Q: An arginine sits on a loop between helices at this site on the acyl carrier protein-like protein from Streptomyces sp. 769. How does an antibody Fv meet it?

Target: MTVEDLKRILLQAAGSDSSADLARDIADISFDELGYDSLARLETVSRIERELGIRLDDATAEAPTPRELVELVNQKLVPSA

Starting Fv: VH: QVQLVQSGGGLVKPGGSLRLSCAASGFTFGKYLMSWIRQAPGKGLEWVSDINANGGEKEYADFVKGRLTISRDNVKNSMYLHMNSLRVEDTAVYYCARYDGWIEVWGQGTLVTVSA VL: EIVMTQSPGTLSLSPGETATLSCRASQMLRGHNVAWYQQRRGQAPRLLIYGASTRDTDTPDRFRGSGSGTDFILTISRLEPEDFAVYYCQYELFSVSTFGQGTKLEIK

Folding the sequences together gives this model.
């Protein structure tokens, strides 16, 4: 998963009327600055779970930036056994 | 079309072992998290276990930890529940289920009876 | 940790009436990851409502879900004979997945 993959999901989670400026490099812009509140972050993480067939956690939902969120998601994609 | 077909149930004595099987068809099995849910006779639904799409992470309800093991084979499009140290209270219909945010696809259920 | 408590345990009504089924969480839920399932006798459960209020594709529009926080409601208007079944609510967030104990909707 990349930050570009996440941009698509962020658009879906915010709906069609989102004013978030996602065309720029957002990797280090906080979700607060992007206008994503806690509910929007939970929806974003839930969409990632569905697309990737994985379980995520509260730490992922609390990630402050897209870069940190993507890093946490990618850790879950590494086989552990 | 989209199907989950279960097998492997039956009667077993307390302390015994059993393996439940769930065969998938009509969808890309390896893209989905899979679940086991059980229902004791005359009782409600109870989540048992989840397994990630690639098999890398597994989750278990507290009441089954250490006794049940979930696994999957994405080449054979199949999921398994390996049951050990079975108790009378494990008697239930076990459903396999495809998770996609909620459980839209259910298997037909497999009865496991644990009795002396 | 989170317990979903359904009420009433049994609801006896006639076709044409409106059923109101309640599902209460033991604590404030984060988000709206609540689903409702119907189980007819001898069958596997069937998804009706997800996200607290969104109907699944095959769910008739007489089924309506609502609620937030701790209190969730399934309303079934204009009851038909096939609606007499057991209904379960479910909460799911990350690795937490829990079902209510069920409400049996039976014909009077």
């Amino acid at each position: 998963m990349t930050v570009e993959d996440l941009k698509r999901i962020l658009l879906q989670a915010a709906g069609s009327d989102s004013s978030a400026d996602l065309a720029r490099d957002i990797a280090d812009i906080s979700f607060d600055e992007l206008g994503y509140d806690s509910l929007a972050r939970l929806e974003t993480v839930s969409r990632i779970e569905r697309e990737l067939g994985i379980r995520l956690d509260d730490a992922t939902a609390e990630a402050p930036t897209p870069r940190e969120l993507v890093e946490l998601v990618n850790q879950k994609l590494v086989p552990s056994a | 079309q989209v199907q989950l077909v279960q097998s492997g149930g039956g009667l077993v004595k307390p302390g015994g072992s059993l393996r439940l099987s769930c065969a998938a068809s009509g969808f890309t099995f390896g893209k989905y998290l899979m679940s086991w849910i059980r229902q004791a006779p005359g009782k409600g639904l109870e989540w048992v276990s989840d397994i990630n799409a690639n098999g890398g992470e597994k989750e278990y309800a507290d009441f089954v930890k250490g006794r049940l093991t979930i696994s999957r084979d994405n080449v054979k499009n199949s999921m398994y529940l390996h049951m050990n140290s079975l108790r009378v209270e494990d008697t239930a219909v076990y459903y396999c289920a495809r998770y996609d945010g909620w459980i839209e696809v259910w298997g037909q259920g497999t009865l496991v009876t644990v009795s002396a | 940790e989170i317990v979903m408590t359904q009420s009433p345990g049994t609801l006896s009504l006639s076709p044409g009436e409106t059923a109101t089924l309640s599902c209460r969480a033991s604590q404030m839920l984060r988000g709206h990851n609540v689903a409702w399932y119907q189980q007819r006798r001898g069958q596997a459960p069937r998804l009706l409502i997800y996200g607290a209020s969104t109907r699944d594709t095959d769910t008739p529009d007489r089924f309506r879900g609502s609620g937030s926080g701790t209190d969730f409601i399934l309303t079934i208007s204009r009851l038909e004979p096939e609606d007499f079944a057991v209904y379960y609510c479910q909460y799911e967030l990350f690795s937490v997945s829990t079902f209510g104990q069920g409400t049996k909707l039976e014909i009077k």

A: That is target Arg55. It forms salt bridges with heavy chain (HC) Asp50 and light chain (LC) Glu92, and a hydrogen bond with HC Tyr99. Numbering runs sequentially along each chain. All structures and binding effects here are computed, and none is measured.

Q: With that Fv as the reference, what about HC tyrosine 32 to leucine plus HC aspartate 50 to asparagine?

A: A large predicted loss, with no reliable placement on the target. HC Tyr32 only grazes target Gly53, whereas HC Asp50 in CDR-H2 pairs with target Arg55. Removing that charge is the likelier cause, though the two mutations are not separated.

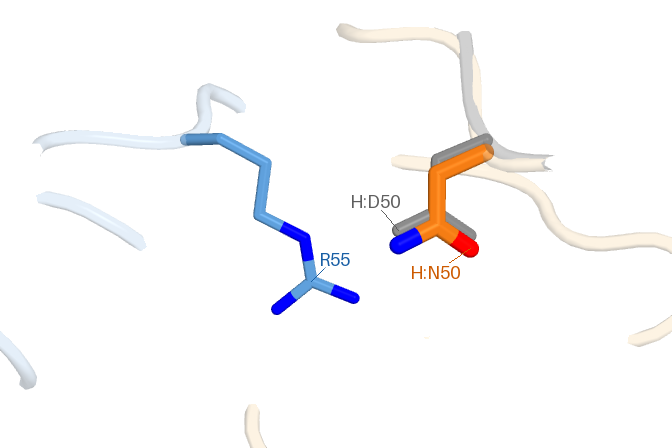
HC aspartate 50 to asparagine, overlaid on the reference pose, with the old side chain gray, the new one orange and target Arg55 blue. Throughout, dashed lines are the polar contacts of just the one model drawn; the description keeps to bonds found in a majority of the models.

Q: How do HC asparagine 52 to valine and LC phenylalanine 94 to leucine fare?

A: The mutant scores far below the reference, and its binding mode is uncertain. Valine cannot make HC Asn52's side-chain hydrogen bond to the target Arg55 backbone. LC Phe94 in CDR-L3 lies against target Leu42, Val45, Glu49 and Leu56 through Asp58, a patch leucine may be too small to cover.

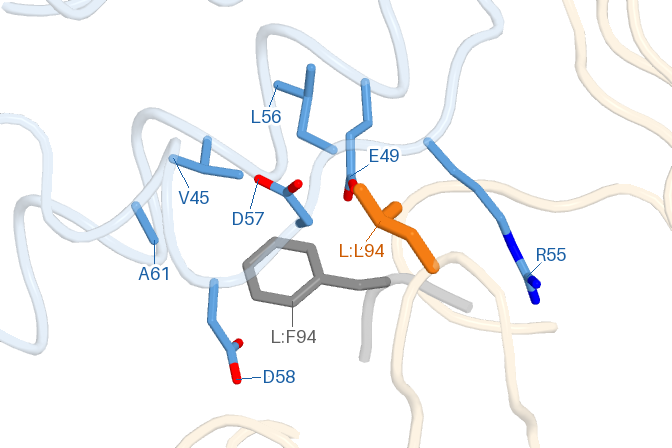
LC phenylalanine 94 to leucine, near target Val45, Glu49 and Leu56.

Q: And HC asparagine 54 to arginine with HC tyrosine 99 to glutamine?

A: These are expected to hurt badly, and no clear complex emerges. In the reference, HC Asn54 hydrogen-bonds to the target Leu77 backbone, and HC Tyr99 in CDR-H3 rests on target Arg55. Losing the ring or adding a long, positive side chain could each be responsible.

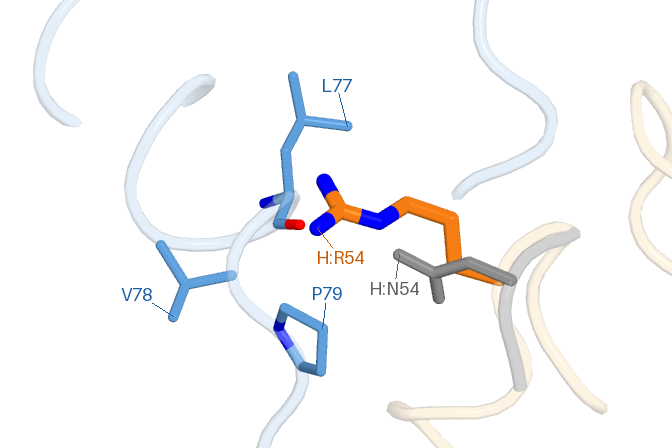
HC asparagine 54 to arginine, overlaid on the reference pose beside target Leu77, Val78 and Pro79.

Q: What about HC aspartate 100 to glutamate and LC phenylalanine 94 to lysine?

A: The pair is predicted to be strongly deleterious, leaving the pose unresolved. HC Asp100 hardly reaches target Arg50, so suspicion falls on the lysine, which puts a charge where a ring covers target Leu42 and Val45.

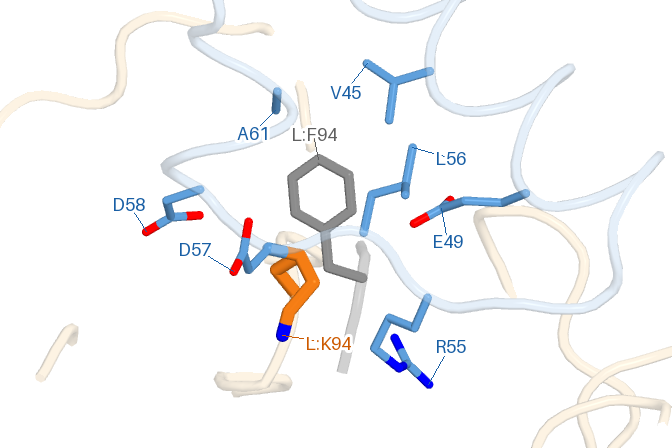
LC phenylalanine 94 to lysine, near target Val45, Glu49 and Asp58.

Q: HC tyrosine 32 to aspartate, together with HC tryptophan 102 to tyrosine?

A: This mutant is predicted to bind worse. HC position 32 skims target Gly53 either way. HC Trp102 in CDR-H3 leans on target Arg50, while tyrosine finds no lasting contact, suggesting that the larger ring supplies useful reach.

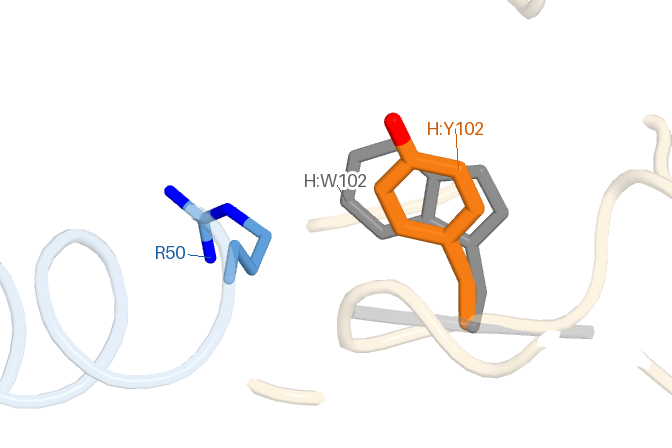
HC tryptophan 102 to tyrosine, with target Arg50.

Q: What follows from HC leucine 33 to glutamate and HC tyrosine 99 to glutamine?

A: A steep predicted loss, without a trustworthy pose. HC Leu33 in CDR-H1 sits against target Gly53, Ile54 and Arg55, and HC Tyr99 also covers that arginine. Flexible polar replacements probably give this loop a poorer surface to rest on.

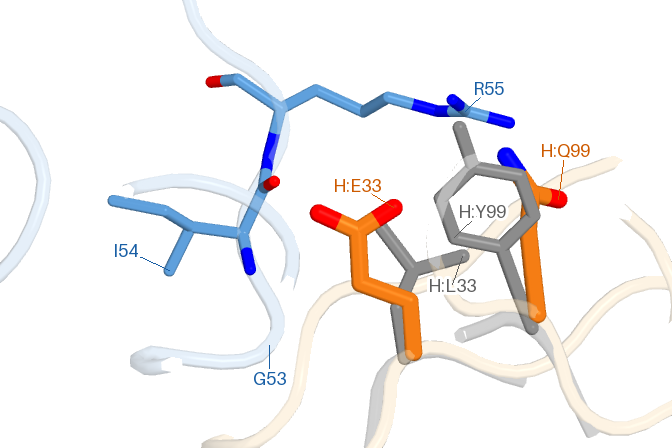
HC leucine 33 to glutamate and tyrosine 99 to glutamine, overlaid on the reference pose by target Gly53, Ile54 and Arg55.

Q: And HC aspartate 50 to glycine with LC glutamate 92 to aspartate?

A: It scores far below the reference and cannot be placed with confidence. Both original acids pair with target Arg55. Glycine removes one carboxylate and aspartate shortens the other's reach, so both salt bridges may suffer.

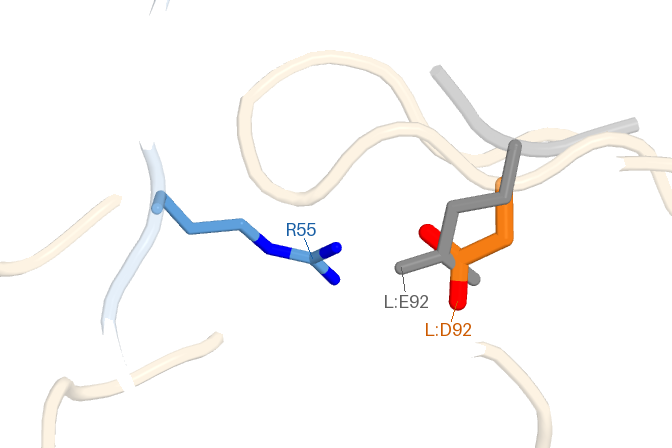
LC glutamate 92 to aspartate, overlaid on the reference pose with target Arg55.

Q: How about HC glycine 101 to tryptophan and LC glycine 31 to tryptophan?

A: Predicted binding is much worse, with no settled arrangement. HC Gly101 brushes target Arg50, and LC Gly31 in CDR-L1 brushes target Leu39 and Leu42. One or both positions may lack room for a bulky ring or need glycine's flexibility.

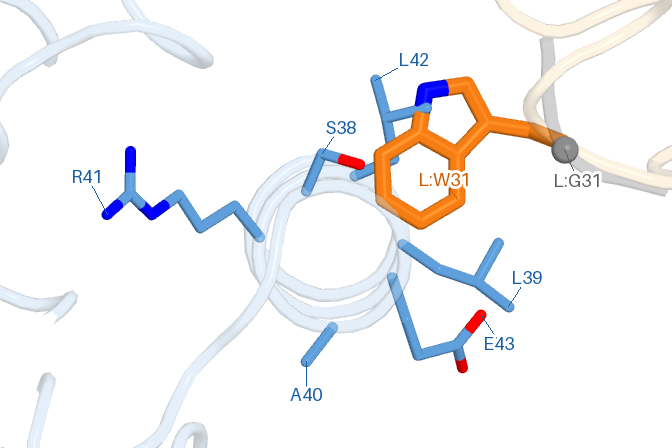
LC glycine 31 to tryptophan, overlaid on the reference pose near target Leu39, Leu42 and Glu43.

Q: What about HC asparagine 52 to alanine and HC tyrosine 99 to tryptophan?

A: A predicted gain, so this mutant becomes the reference. Both side-chain hydrogen bonds to target Arg55 disappear, but HC Ala52 still contacts target Ile54, and HC Trp99 spreads across target Glu49, Arg50 and Arg55. LC Leu93 also picks up target Leu42. Broader packing plausibly outweighs the lost bonds, though neither mutation can take sole credit.

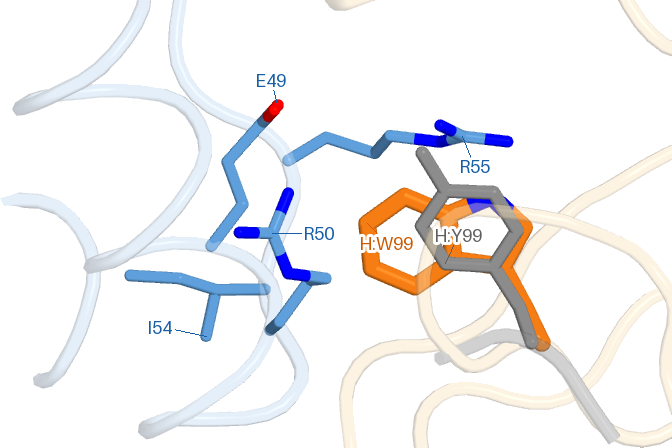
HC tyrosine 99 to tryptophan, among target Glu49, Arg50, Ile54 and Arg55.

Q: HC leucine 33 to phenylalanine, plus LC phenylalanine 94 to histidine?

A: They are expected to hurt greatly, and the complex is poorly defined. Phenylalanine may crowd the target loop where HC Leu33 fits. Histidine is smaller and more polar than LC Phe94, whose patch in this reference also includes target Ala61.

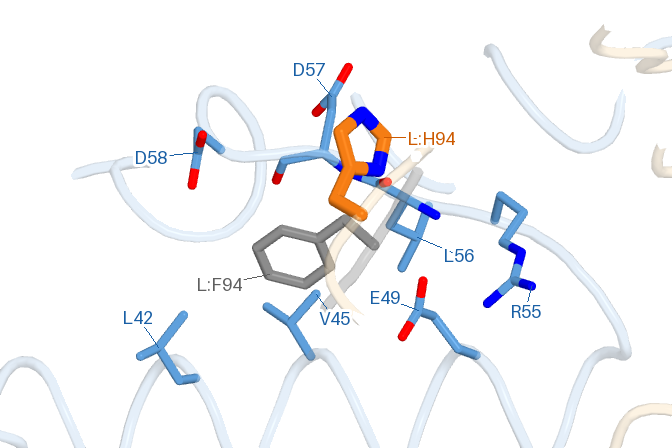
LC phenylalanine 94 to histidine, overlaid on the reference pose by target Leu42, Val45 and Leu56.

Q: And HC alanine 52 to isoleucine with HC aspartate 100 to leucine?

A: This is predicted to be about neutral, so the reference stays. HC Ile52 contacts target Ile54 as alanine does, and HC Leu100 settles against target Arg50. However, LC Glu92 loses packing with target Arg55, and LC Phe94 with target Ala61, so the effects may cancel.

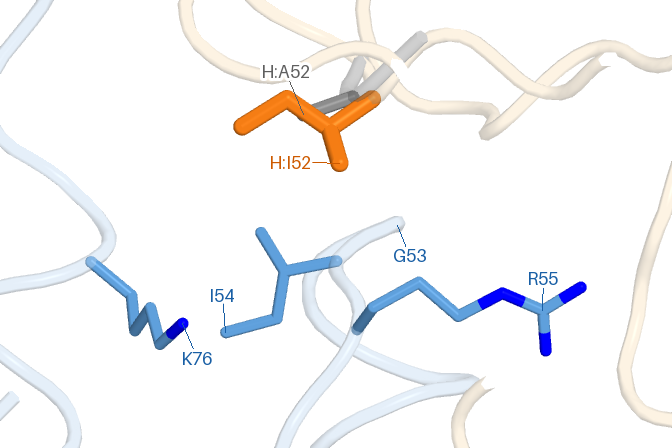
HC alanine 52 to isoleucine, near target Ile54, Arg55 and Lys76.

Q: How do HC aspartate 50 to glutamate and HC aspartate 100 to tyrosine fare?

A: The mutant scores above the reference and replaces it. The longer HC Glu50 keeps the salt bridge to target Arg55 and adds packing, while HC Tyr100 lies against target Arg50, which aspartate scarcely reaches. Either could help, since acids and aromatic rings both suit arginine's flat, charged end. Some packing goes: HC Ala52 with target Ile54, HC Glu57 with target Lys76, and LC Leu93 with target Leu42.

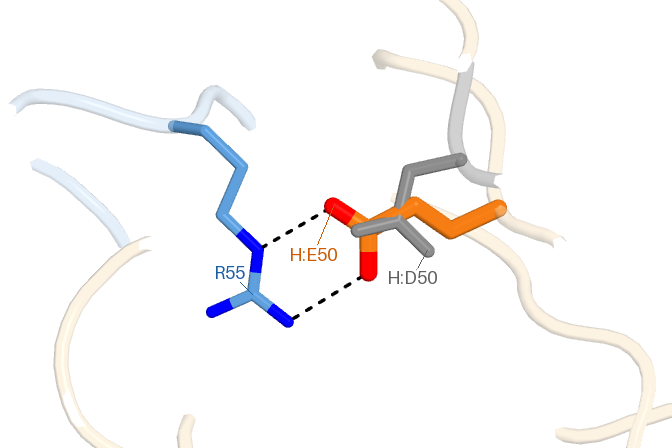
HC aspartate 50 to glutamate, with target Arg55.

Q: What about HC glycine 55 to glutamate and HC glycine 101 to leucine?

A: The predicted loss is large. HC Glu55 gives up glycine's faint contact with target Ser80. HC Leu101 gains target Ser46 and Arg50, but HC Trp102 comes off that arginine. The new contacts may displace a more valuable one, or replacing either glycine may strain its loop.

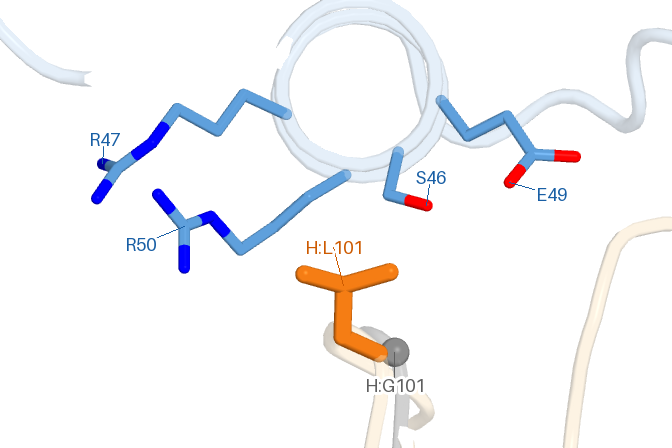
HC glycine 101 to leucine, beside target Ser46 and Arg50.

Q: HC leucine 33 to glutamate, paired with HC glycine 101 to glutamate?

A: It is predicted to bind far worse, and no dependable structure results. The original residues lie by target Arg55 and Arg50, respectively, so acids might seem suitable. Nearby opposite charge apparently cannot make up for losing leucine's nonpolar surface or glycine's compactness.

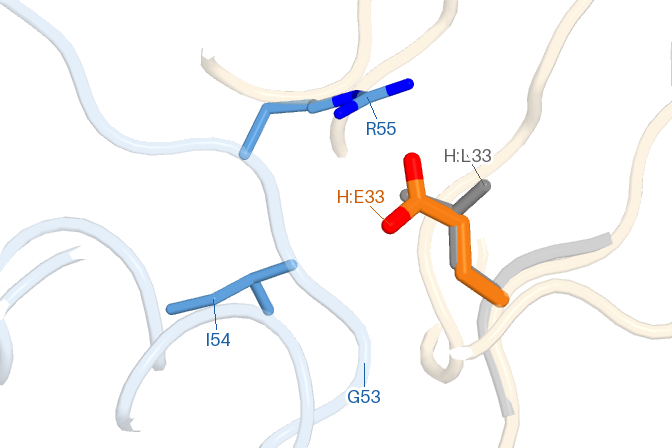
HC leucine 33 to glutamate, overlaid on the reference pose with target Gly53, Ile54 and Arg55.

Q: And HC leucine 33 to tryptophan with LC histidine 32 to leucine?

A: That scores far below the reference. HC Trp33 keeps only target Arg55 from leucine's contacts, and HC Ala53 loses its packing and backbone hydrogen bond with target Gly53. HC Trp99 shifts from target Arg50 to Gly53 and Ile54, while HC Tyr100 gains a hydrogen bond to the target Glu51 backbone. LC position 32 merely trades a light touch on target Leu39 for one on Glu43, so the tryptophan's bulk is the likelier disturbance.

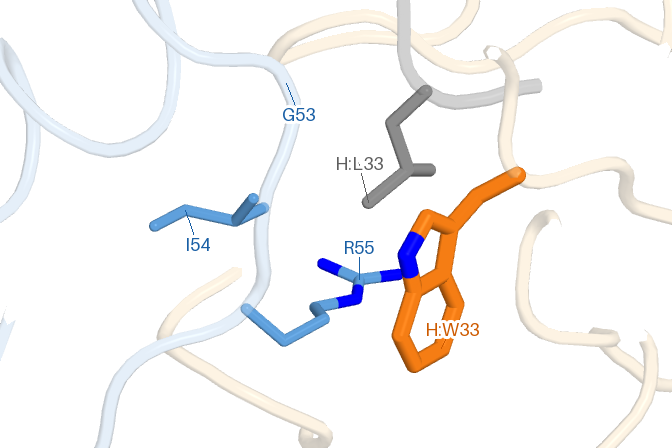
HC leucine 33 to tryptophan, by target Gly53, Ile54 and Arg55.

Q: What about HC glutamate 50 to lysine and HC tyrosine 100 to glutamate?

A: Together they are predicted to be highly deleterious, with the pose left in doubt. Lysine would turn a salt bridge with target Arg55 into repulsion, and glutamate removes the ring lying on target Arg50. Both may contribute.

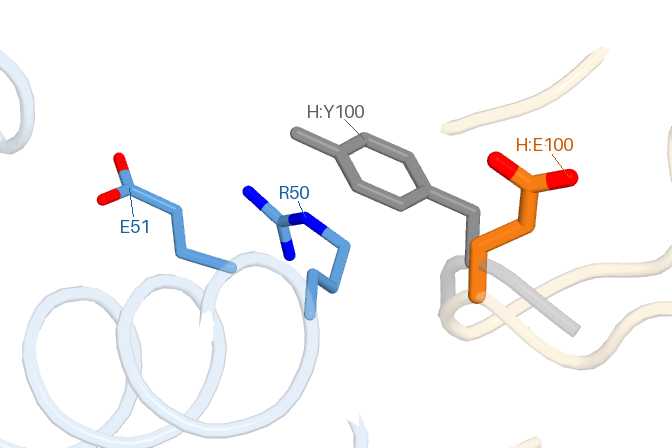
HC tyrosine 100 to glutamate, overlaid on the reference pose near target Arg50 and Glu51.

Q: Which design comes out best overall?

A: The one carrying four HC mutations: aspartate 50 to glutamate, asparagine 52 to alanine, tyrosine 99 to tryptophan and aspartate 100 to tyrosine. It is predicted to bind far better than the starting Fv, with a confidently modelled interface.

Its sequence: VH: QVQLVQSGGGLVKPGGSLRLSCAASGFTFGKYLMSWIRQAPGKGLEWVSEIAANGGEKEYADFVKGRLTISRDNVKNSMYLHMNSLRVEDTAVYYCARWYGWIEVWGQGTLVTVSA VL: EIVMTQSPGTLSLSPGETATLSCRASQMLRGHNVAWYQQRRGQAPRLLIYGASTRDTDTPDRFRGSGSGTDFILTISRLEPEDFAVYYCQYELFSVSTFGQGTKLEIK

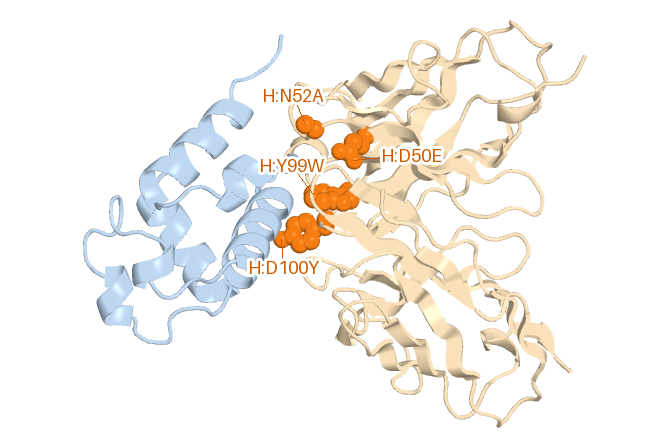
The final complex, with the target pale blue, the Fv pale orange and the side chains that differ from the start as orange spheres.

Q: What does this target want from a binder?

A: The predictions favor surrounding its arginines with well-placed acids and broad rings. Target Arg55 takes salt bridges from HC Glu50 and LC Glu92 and packing from HC Trp99, which joins HC Tyr100 and Trp102 around target Arg50. They also favor a medium-sized nonpolar residue like HC Leu33 against the target loop, HC Ala53's backbone bond to target Gly53, and LC Phe94 over the patch around target Leu42 and Val45. Further salt bridges link HC Glu57 to target Lys76 and LC Arg30 to target Asp58, though no mutant tests them.

They disfavor removing or reversing the charge at HC 50, acids or large rings at HC 33, replacing HC Gly101, shrinking HC Trp102, and smaller or more polar residues at LC 94. Because every mutant carries two mutations, each single-position preference remains an inference.